Q: The target is single-stranded DNA-binding protein from Enterococcus plantarum: MERGSLMNADNLVVLNGRLTKEVDLRYSQNGNAVAKFTVAVSRSRKEQDGSRKADFHNCIAFLKTAEIIADHFIKGSMIGIVGELQDNNYEKDGVKHYNKQIVVDTFGFRESRASSDN

The starting binder is a nanobody: QVQLQESGGGLVQAGGSLRLSCAASGSTSSIYRMGWYRQAPGKQRELVAVIFRRNINYADSVKGRFTISRDNAKNTVYLQMDSLRPEDTAVYYCNAKTSSDLDVLYWGQGTQVTVSS

Folding the sequences together gives this model.
């Protein structure tokens, strides 16, 4: 009951940023939704040329959360997410890849989706 | 509070075509996802196609042969099935989700598709 019922206070990620592309929504054979997307978060420090670097964070959401995100957010939308950081490790052609992903727990709107609907 | 009514099933020879229809009534303006599932004898029900806004998803086994589409004026979703094979034989079910009840799938009663070899 411990982990399945509670947010993990030892592993908490909060991001506010923009979607870099359309949400990749897929469905399993039994109809369970999975959404993958990437959130770009600008760093606060400017570079010498006046630009700001961005970090790109891979996110995954499941079931109804996946569908709501895919329904309400498009490329360039601001989104806030709360989730936890998990390994996304795999091995391909004998080479181990050590990656991270953010598993979404909750999300929030950070801008209105005004007027572009023409 | 959505009701779904399927039609268009039947018997067809391999290589043939059928078009299934699923008419929605009730609170149809809240529907944000509609899809088709199928269940063959002795097998689990499986996703065939889903239409969700501009996202369309197909099972690998039907990609290129089946086309899902919708007609918002008639509150109807279609499944055009071309190049039918005996393994497409199943009961086909329409389903829908609404924005007001995200945890509930609404189901039609199913329509039989039988593809003879």

Where do they meet?

A: The target site includes a helix bearing Lys64, Glu67 and Asp71, strand residues around Tyr27, and nearby loops. Numbering runs sequentially along each chain, not by an antibody scheme. All structures are modelled, and every statement about binding is a prediction from those models, not a measurement. Each edit changes the best nanobody so far, the parent sequence.

Q: What does F52A do? This CDR2 phenylalanine rests against target Leu25, Glu67 and Asp71.

A: Predicted binding is about unchanged, so the parent sequence stays. Alanine only grazes Asp71, while binder Arg54 gains contact with target Ile74. The ring seems dispensable.

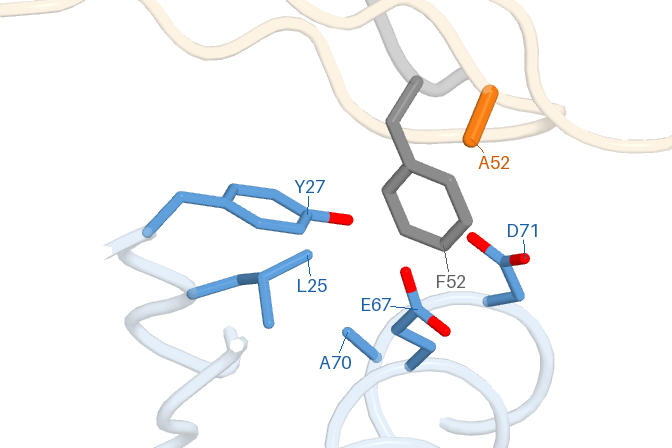
F52A near target Leu25, Glu67 and Asp71, with the old side chain gray, the new one orange and target residues blue. Each close-up shows one of several predicted models, with close polar atoms joined by dashes; the text follows the consensus of the predictions, so the two can differ.

Q: And N57A, where the CDR2 asparagine lies against target Tyr27?

A: It is predicted to bind worse and is dropped. The variant cannot be placed reliably; alanine may be too short to support Tyr27.

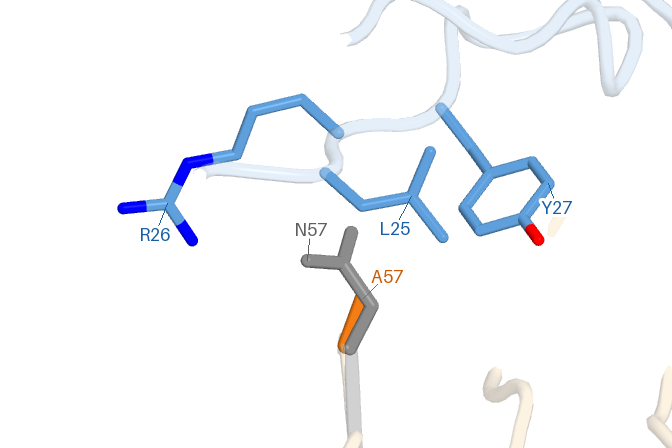
N57A overlaid on the parent's pose, near target Leu25, Arg26 and Tyr27.

Q: In CDR1, Arg33 touches target Tyr27 and forms a salt bridge with Glu67. What about R33T?

A: The calculation disfavors it, so arginine stays. No dependable pose emerges, but threonine lacks both the reach and the charge for that bridge.

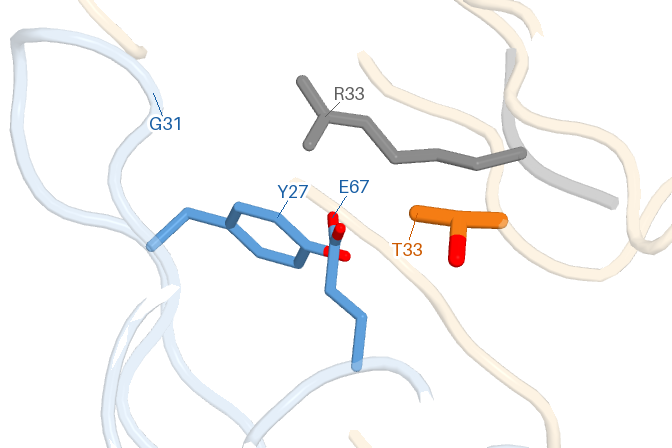
R33T near target Tyr27, Gly31 and Glu67.

Q: Its neighbor Tyr32 just brushes target Glu67. How does Y32N fare?

A: The prediction hardly moves, and tyrosine is retained. Asparagine brushes target Asp71 instead, trading one marginal contact for another.

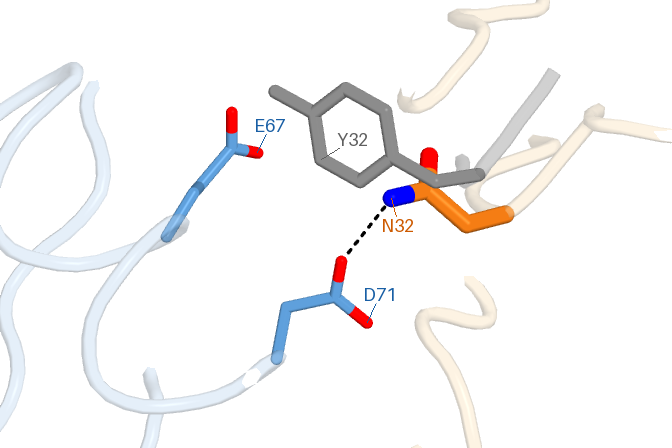
Y32N near target Glu67 and Asp71.

Q: What if N57L puts leucine where asparagine meets target Tyr27?

A: It is predicted to bind about equally and is not adopted. Leucine touches Tyr27 and Leu25, suggesting it supplies bulk that alanine lacks. Around target Gln29, binder Tyr37 and Gln44 gain contact while Glu46 loses it.

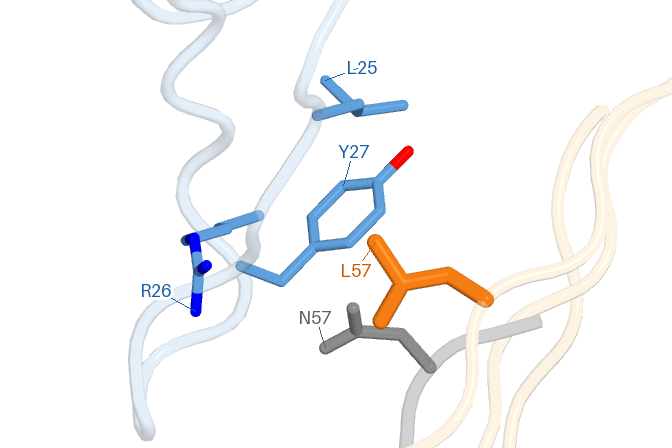
N57L near target Leu25, Arg26 and Tyr27.

Q: Asn55 in CDR2 has no consistent target contact. What happens with N55R?

A: Predicted binding is stronger, and this becomes the parent sequence. Arginine lies against target Glu22 and Leu25, forms a salt bridge with Glu22 and hydrogen-bonds to the Val23 backbone. Its length and positive charge probably let it engage an acidic loop beyond asparagine's reach.

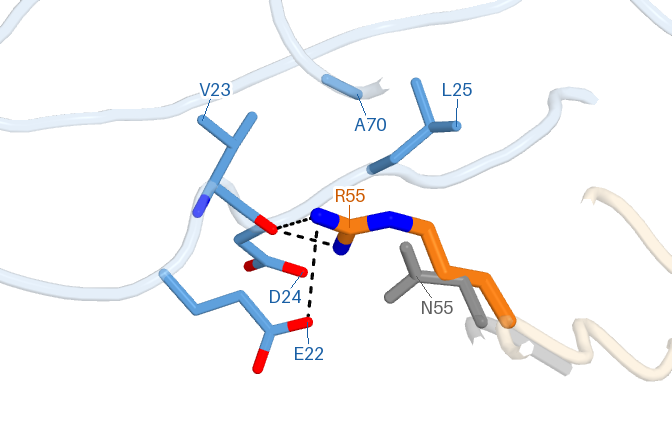
N55R near target Glu22, Val23, Leu25 and Ala70.

Q: Lys97 in CDR3 forms a salt bridge with target Glu67. How about K97R?

A: It is strongly disfavored by the calculation and discarded. The pose is uncertain. Since the charge is preserved, arginine's broader tip may be a poor fit.

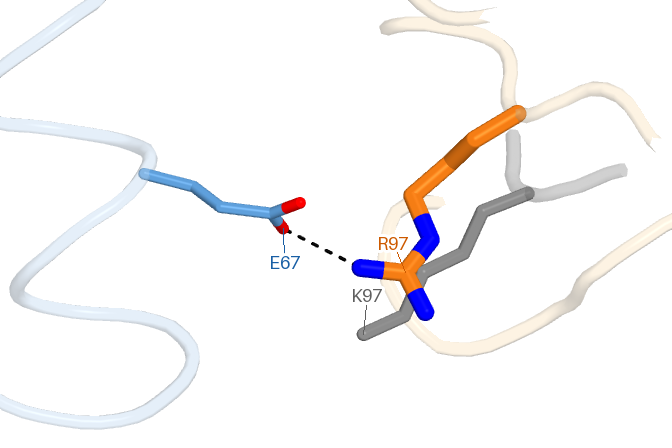
K97R near target Glu67.

Q: And R55G, replacing the arginine that meets target Glu22, Val23 and Leu25?

A: Predicted binding is much weaker, so Arg55 stays. No trustworthy pose results. Glycine removes the side chain behind those contacts and may also loosen the loop.

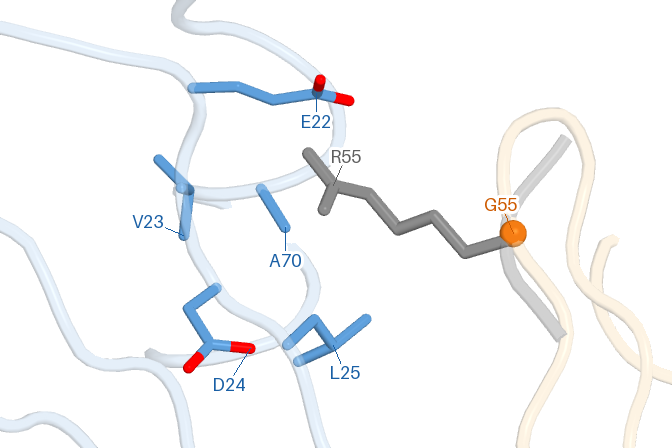
R55G overlaid on the parent's pose, near target Glu22, Val23 and Leu25.

Q: Leu105 in CDR3 makes no lasting target contact. What does L105D do?

A: It is predicted to bind far better and is carried forward. Aspartate makes no lasting contact either. Binder Leu47 gains contact with target Gly31, and binder Tyr32 loses a hydrogen bond to Glu67. These shifts don't explain the gain; an indirect effect on CDR3 shape is possible.

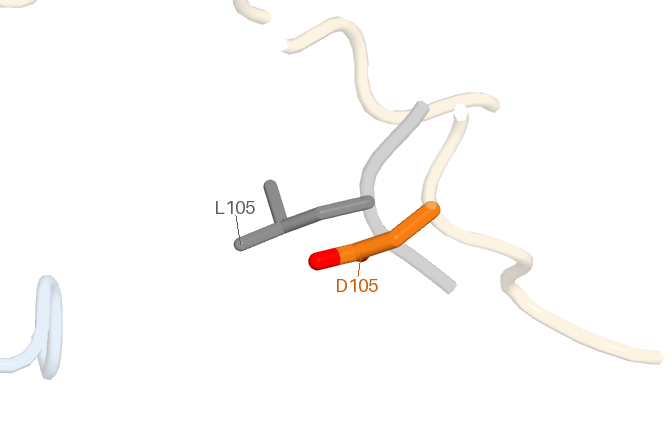
L105D, with no target residue close enough to draw.

Q: Val50 in CDR2 sits against target Tyr27. What about V50T?

A: The calculation heavily disfavors it, and valine remains. The variant has no convincing pose. Threonine is similar in shape, so the likely cost is a polar hydroxyl where the aromatic ring prefers a methyl group.

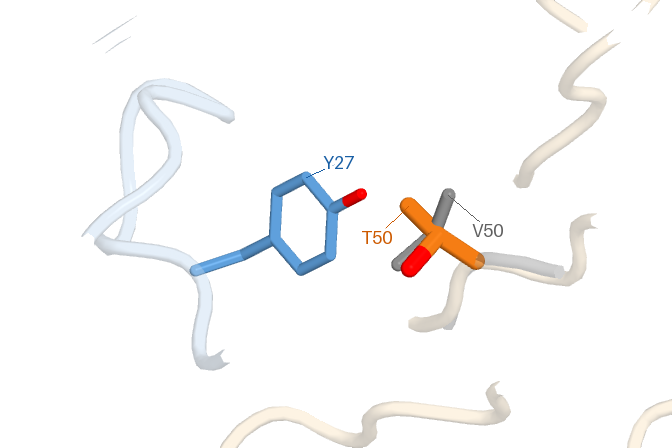
V50T overlaid on the parent's pose, near target Tyr27.

Q: Arg53 in CDR2 contacts target Asp71 and forms a salt bridge with it. How does R53N compare?

A: Predicted binding weakens, so it is set aside. Asparagine hydrogen-bonds to Asp71, but a short, neutral side chain apparently cannot replace the charge pairing and close contact.

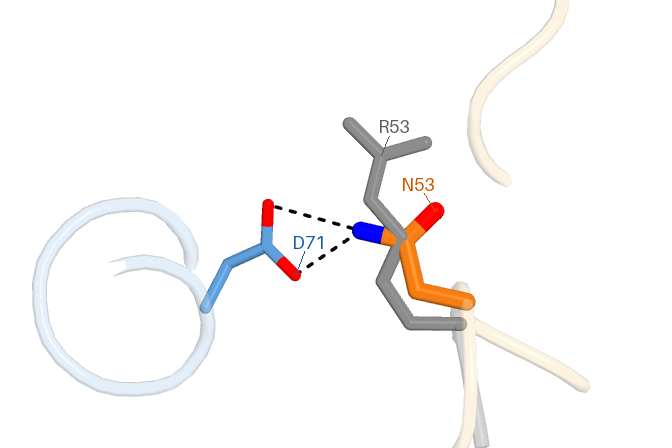
R53N near target Asp71.

Q: In the current parent sequence, Tyr32 hydrogen-bonds to target Lys64. What does Y32F do?

A: It is predicted to bind much worse and is not kept. Phenylalanine rests against target Glu67, and binder Arg54 gains a salt bridge with Glu22. Losing the hydroxyl, and with it the Lys64 bond, probably outweighs both.

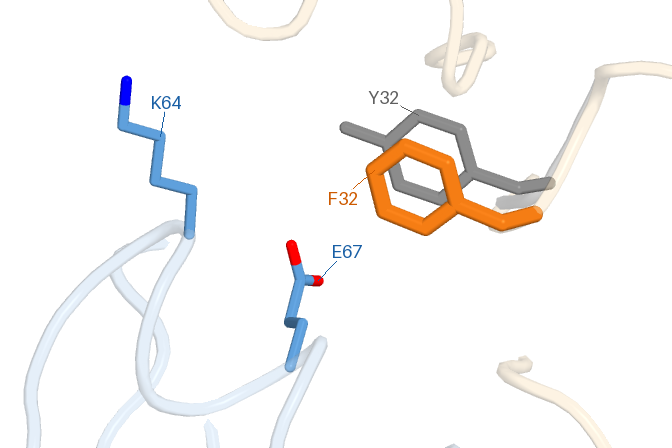
Y32F near target Lys64 and Glu67.

Q: And Y32L, at that same Lys64 contact?

A: Predicted binding falls sharply, so tyrosine stays. Leucine only skims target Asp71, although binder Leu102 gains contact with Lys64 and Ile68. Leucine cannot hydrogen-bond through its side chain either. Asparagine's earlier tolerance may reflect its polarity, or tyrosine's marginal role in that parent sequence.

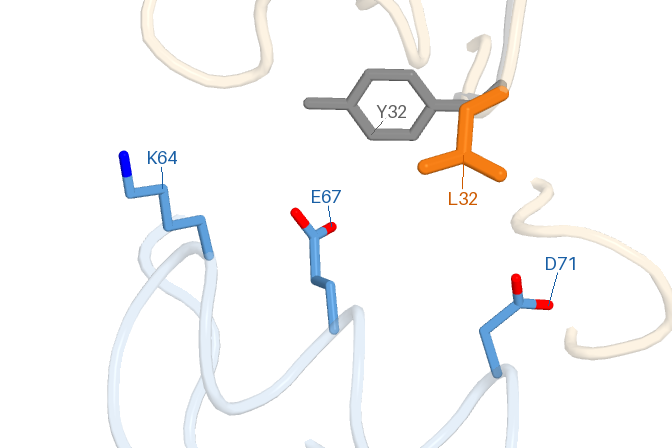
Y32L near target Lys64, Glu67 and Asp71.

Q: Phe52 still touches target Leu25, Glu67 and Asp71. What about F52L?

A: The calculation favors it, making it the new parent sequence. Leucine keeps the Glu67 and Asp71 contacts. Binder Tyr32 now lies against Lys64 and Glu67, hydrogen-bonding to the latter, while Arg33 loses its Tyr27 contact and Arg53 its Asp71 salt bridge. Leucine may let the helix settle closer while keeping contacts that alanine gives up.

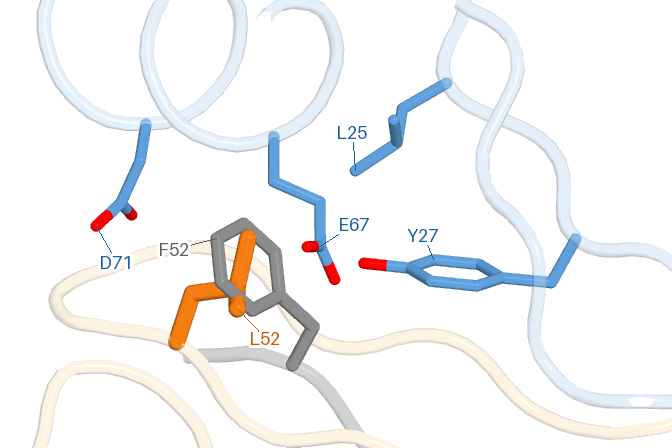
F52L near target Leu25, Tyr27, Glu67 and Asp71.

Q: Asn57 now hydrogen-bonds to the target's Leu25 backbone as well as touching Tyr27. What happens with N57P?

A: It is predicted to bind far worse and is dropped. Proline still meets Tyr27, but the hydrogen bond disappears, as do binder Arg33's bond to the Gly31 backbone and Arg55's contact with Leu25. Since leucine was tolerated earlier, proline's constraint on the backbone may matter more than the missing amide.

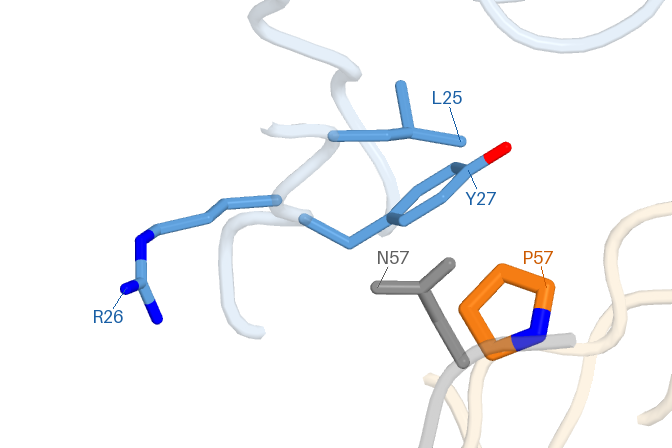
N57P near target Leu25, Arg26 and Tyr27.

Q: Arg54 in CDR2 forms a salt bridge with target Glu22 and hydrogen-bonds to Ala70, Asp71 and Phe73. How does R54N fare?

A: Predicted binding is essentially level, and the parent sequence stands. Asparagine keeps only the hydrogen bonding to Asp71, and binder Arg55 loses contact with Leu25. The arginine's other contacts seem to add little, perhaps because Arg55 already pairs with Glu22.

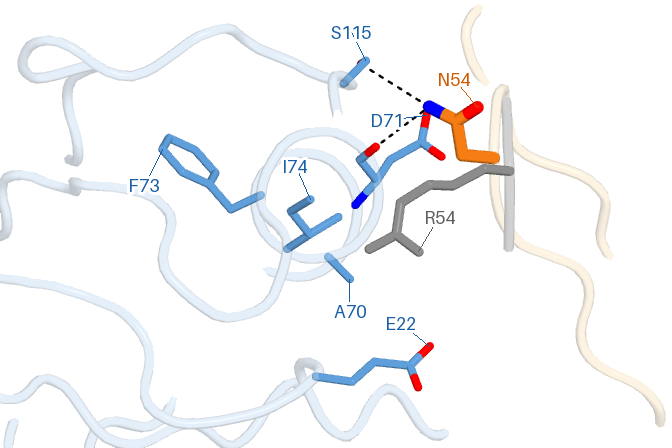
R54N near target Glu22, Ala70, Asp71 and Phe73.

Q: Tyr32 now lies along target Lys64, Glu67 and Ile68, hydrogen-bonding to Glu67. What does Y32F do in this setting?

A: The calculation strongly disfavors it, so tyrosine is kept. Phenylalanine touches the same residues without the hydrogen bond. Binder Arg53 and Lys97 gain salt bridges, but Arg33, Arg55 and Ser99 lose hydrogen bonds involving backbone atoms. The hydroxyl likely helps hold the arrangement together.

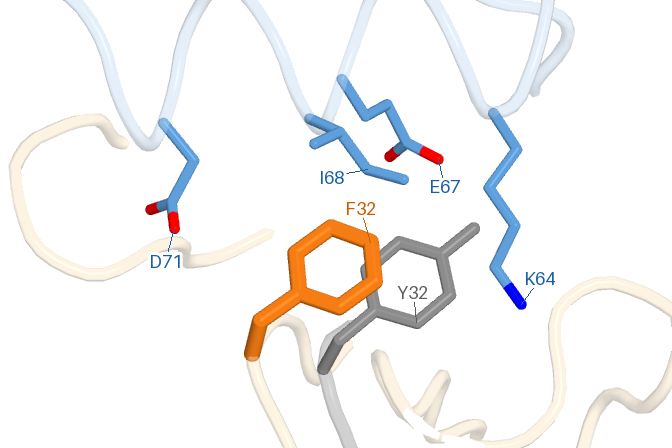
Y32F near target Lys64, Glu67, Ile68 and Asp71.

Q: Leu102 in CDR3 has no persistent target contact. And L102F?

A: The calculation is indifferent, so leucine stays. Phenylalanine finds no steady partner either, and binder Glu46 loses a hydrogen bond to target Gln29 at no evident cost.

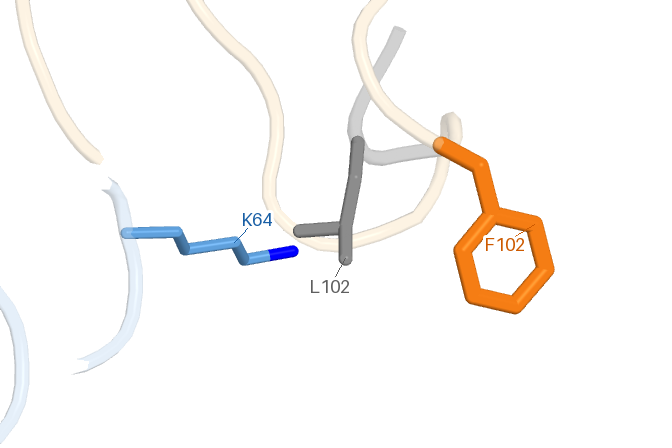
L102F near target Lys64.

Q: Which design comes out best?

A: The one carrying F52L, N55R and L105D, which has a confidently modelled interface and is predicted to bind far better than the start: QVQLQESGGGLVQAGGSLRLSCAASGSTSSIYRMGWYRQAPGKQRELVAVILRRRINYADSVKGRFTISRDNAKNTVYLQMDSLRPEDTAVYYCNAKTSSDLDVDYWGQGTQVTVSS

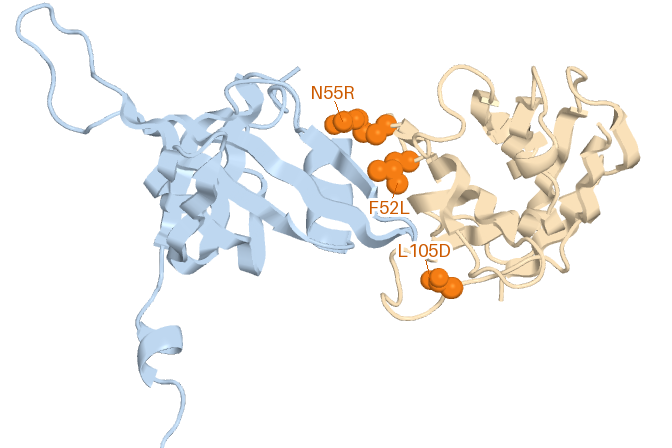
The final complex, with the target pale blue, the binder pale orange and side chains that differ from the start as orange spheres.

Q: What does this target want from a binder?

A: The predictions favor long, positive side chains facing its acidic residues: binder Arg55 at Glu22, Arg33 at Glu67 and Arg53 near Asp71, although that last salt bridge is absent from the final model. Against the target helix, they favor tyrosine with its hydroxyl at binder position 32 and a medium-sized leucine at 52. Target Tyr27 suits nonpolar Val50 and either asparagine or leucine at 57. Away from direct contact, aspartate is preferred to leucine at 105, for unclear reasons, while 54 and 102 tolerate the replacements tried.

The calculation argues against shortening the arginines at 33, 53 and 55, putting alanine or proline at 57, or using phenylalanine or leucine at 32. Even conservative swaps need care: V50T and K97R both greatly weaken predicted binding.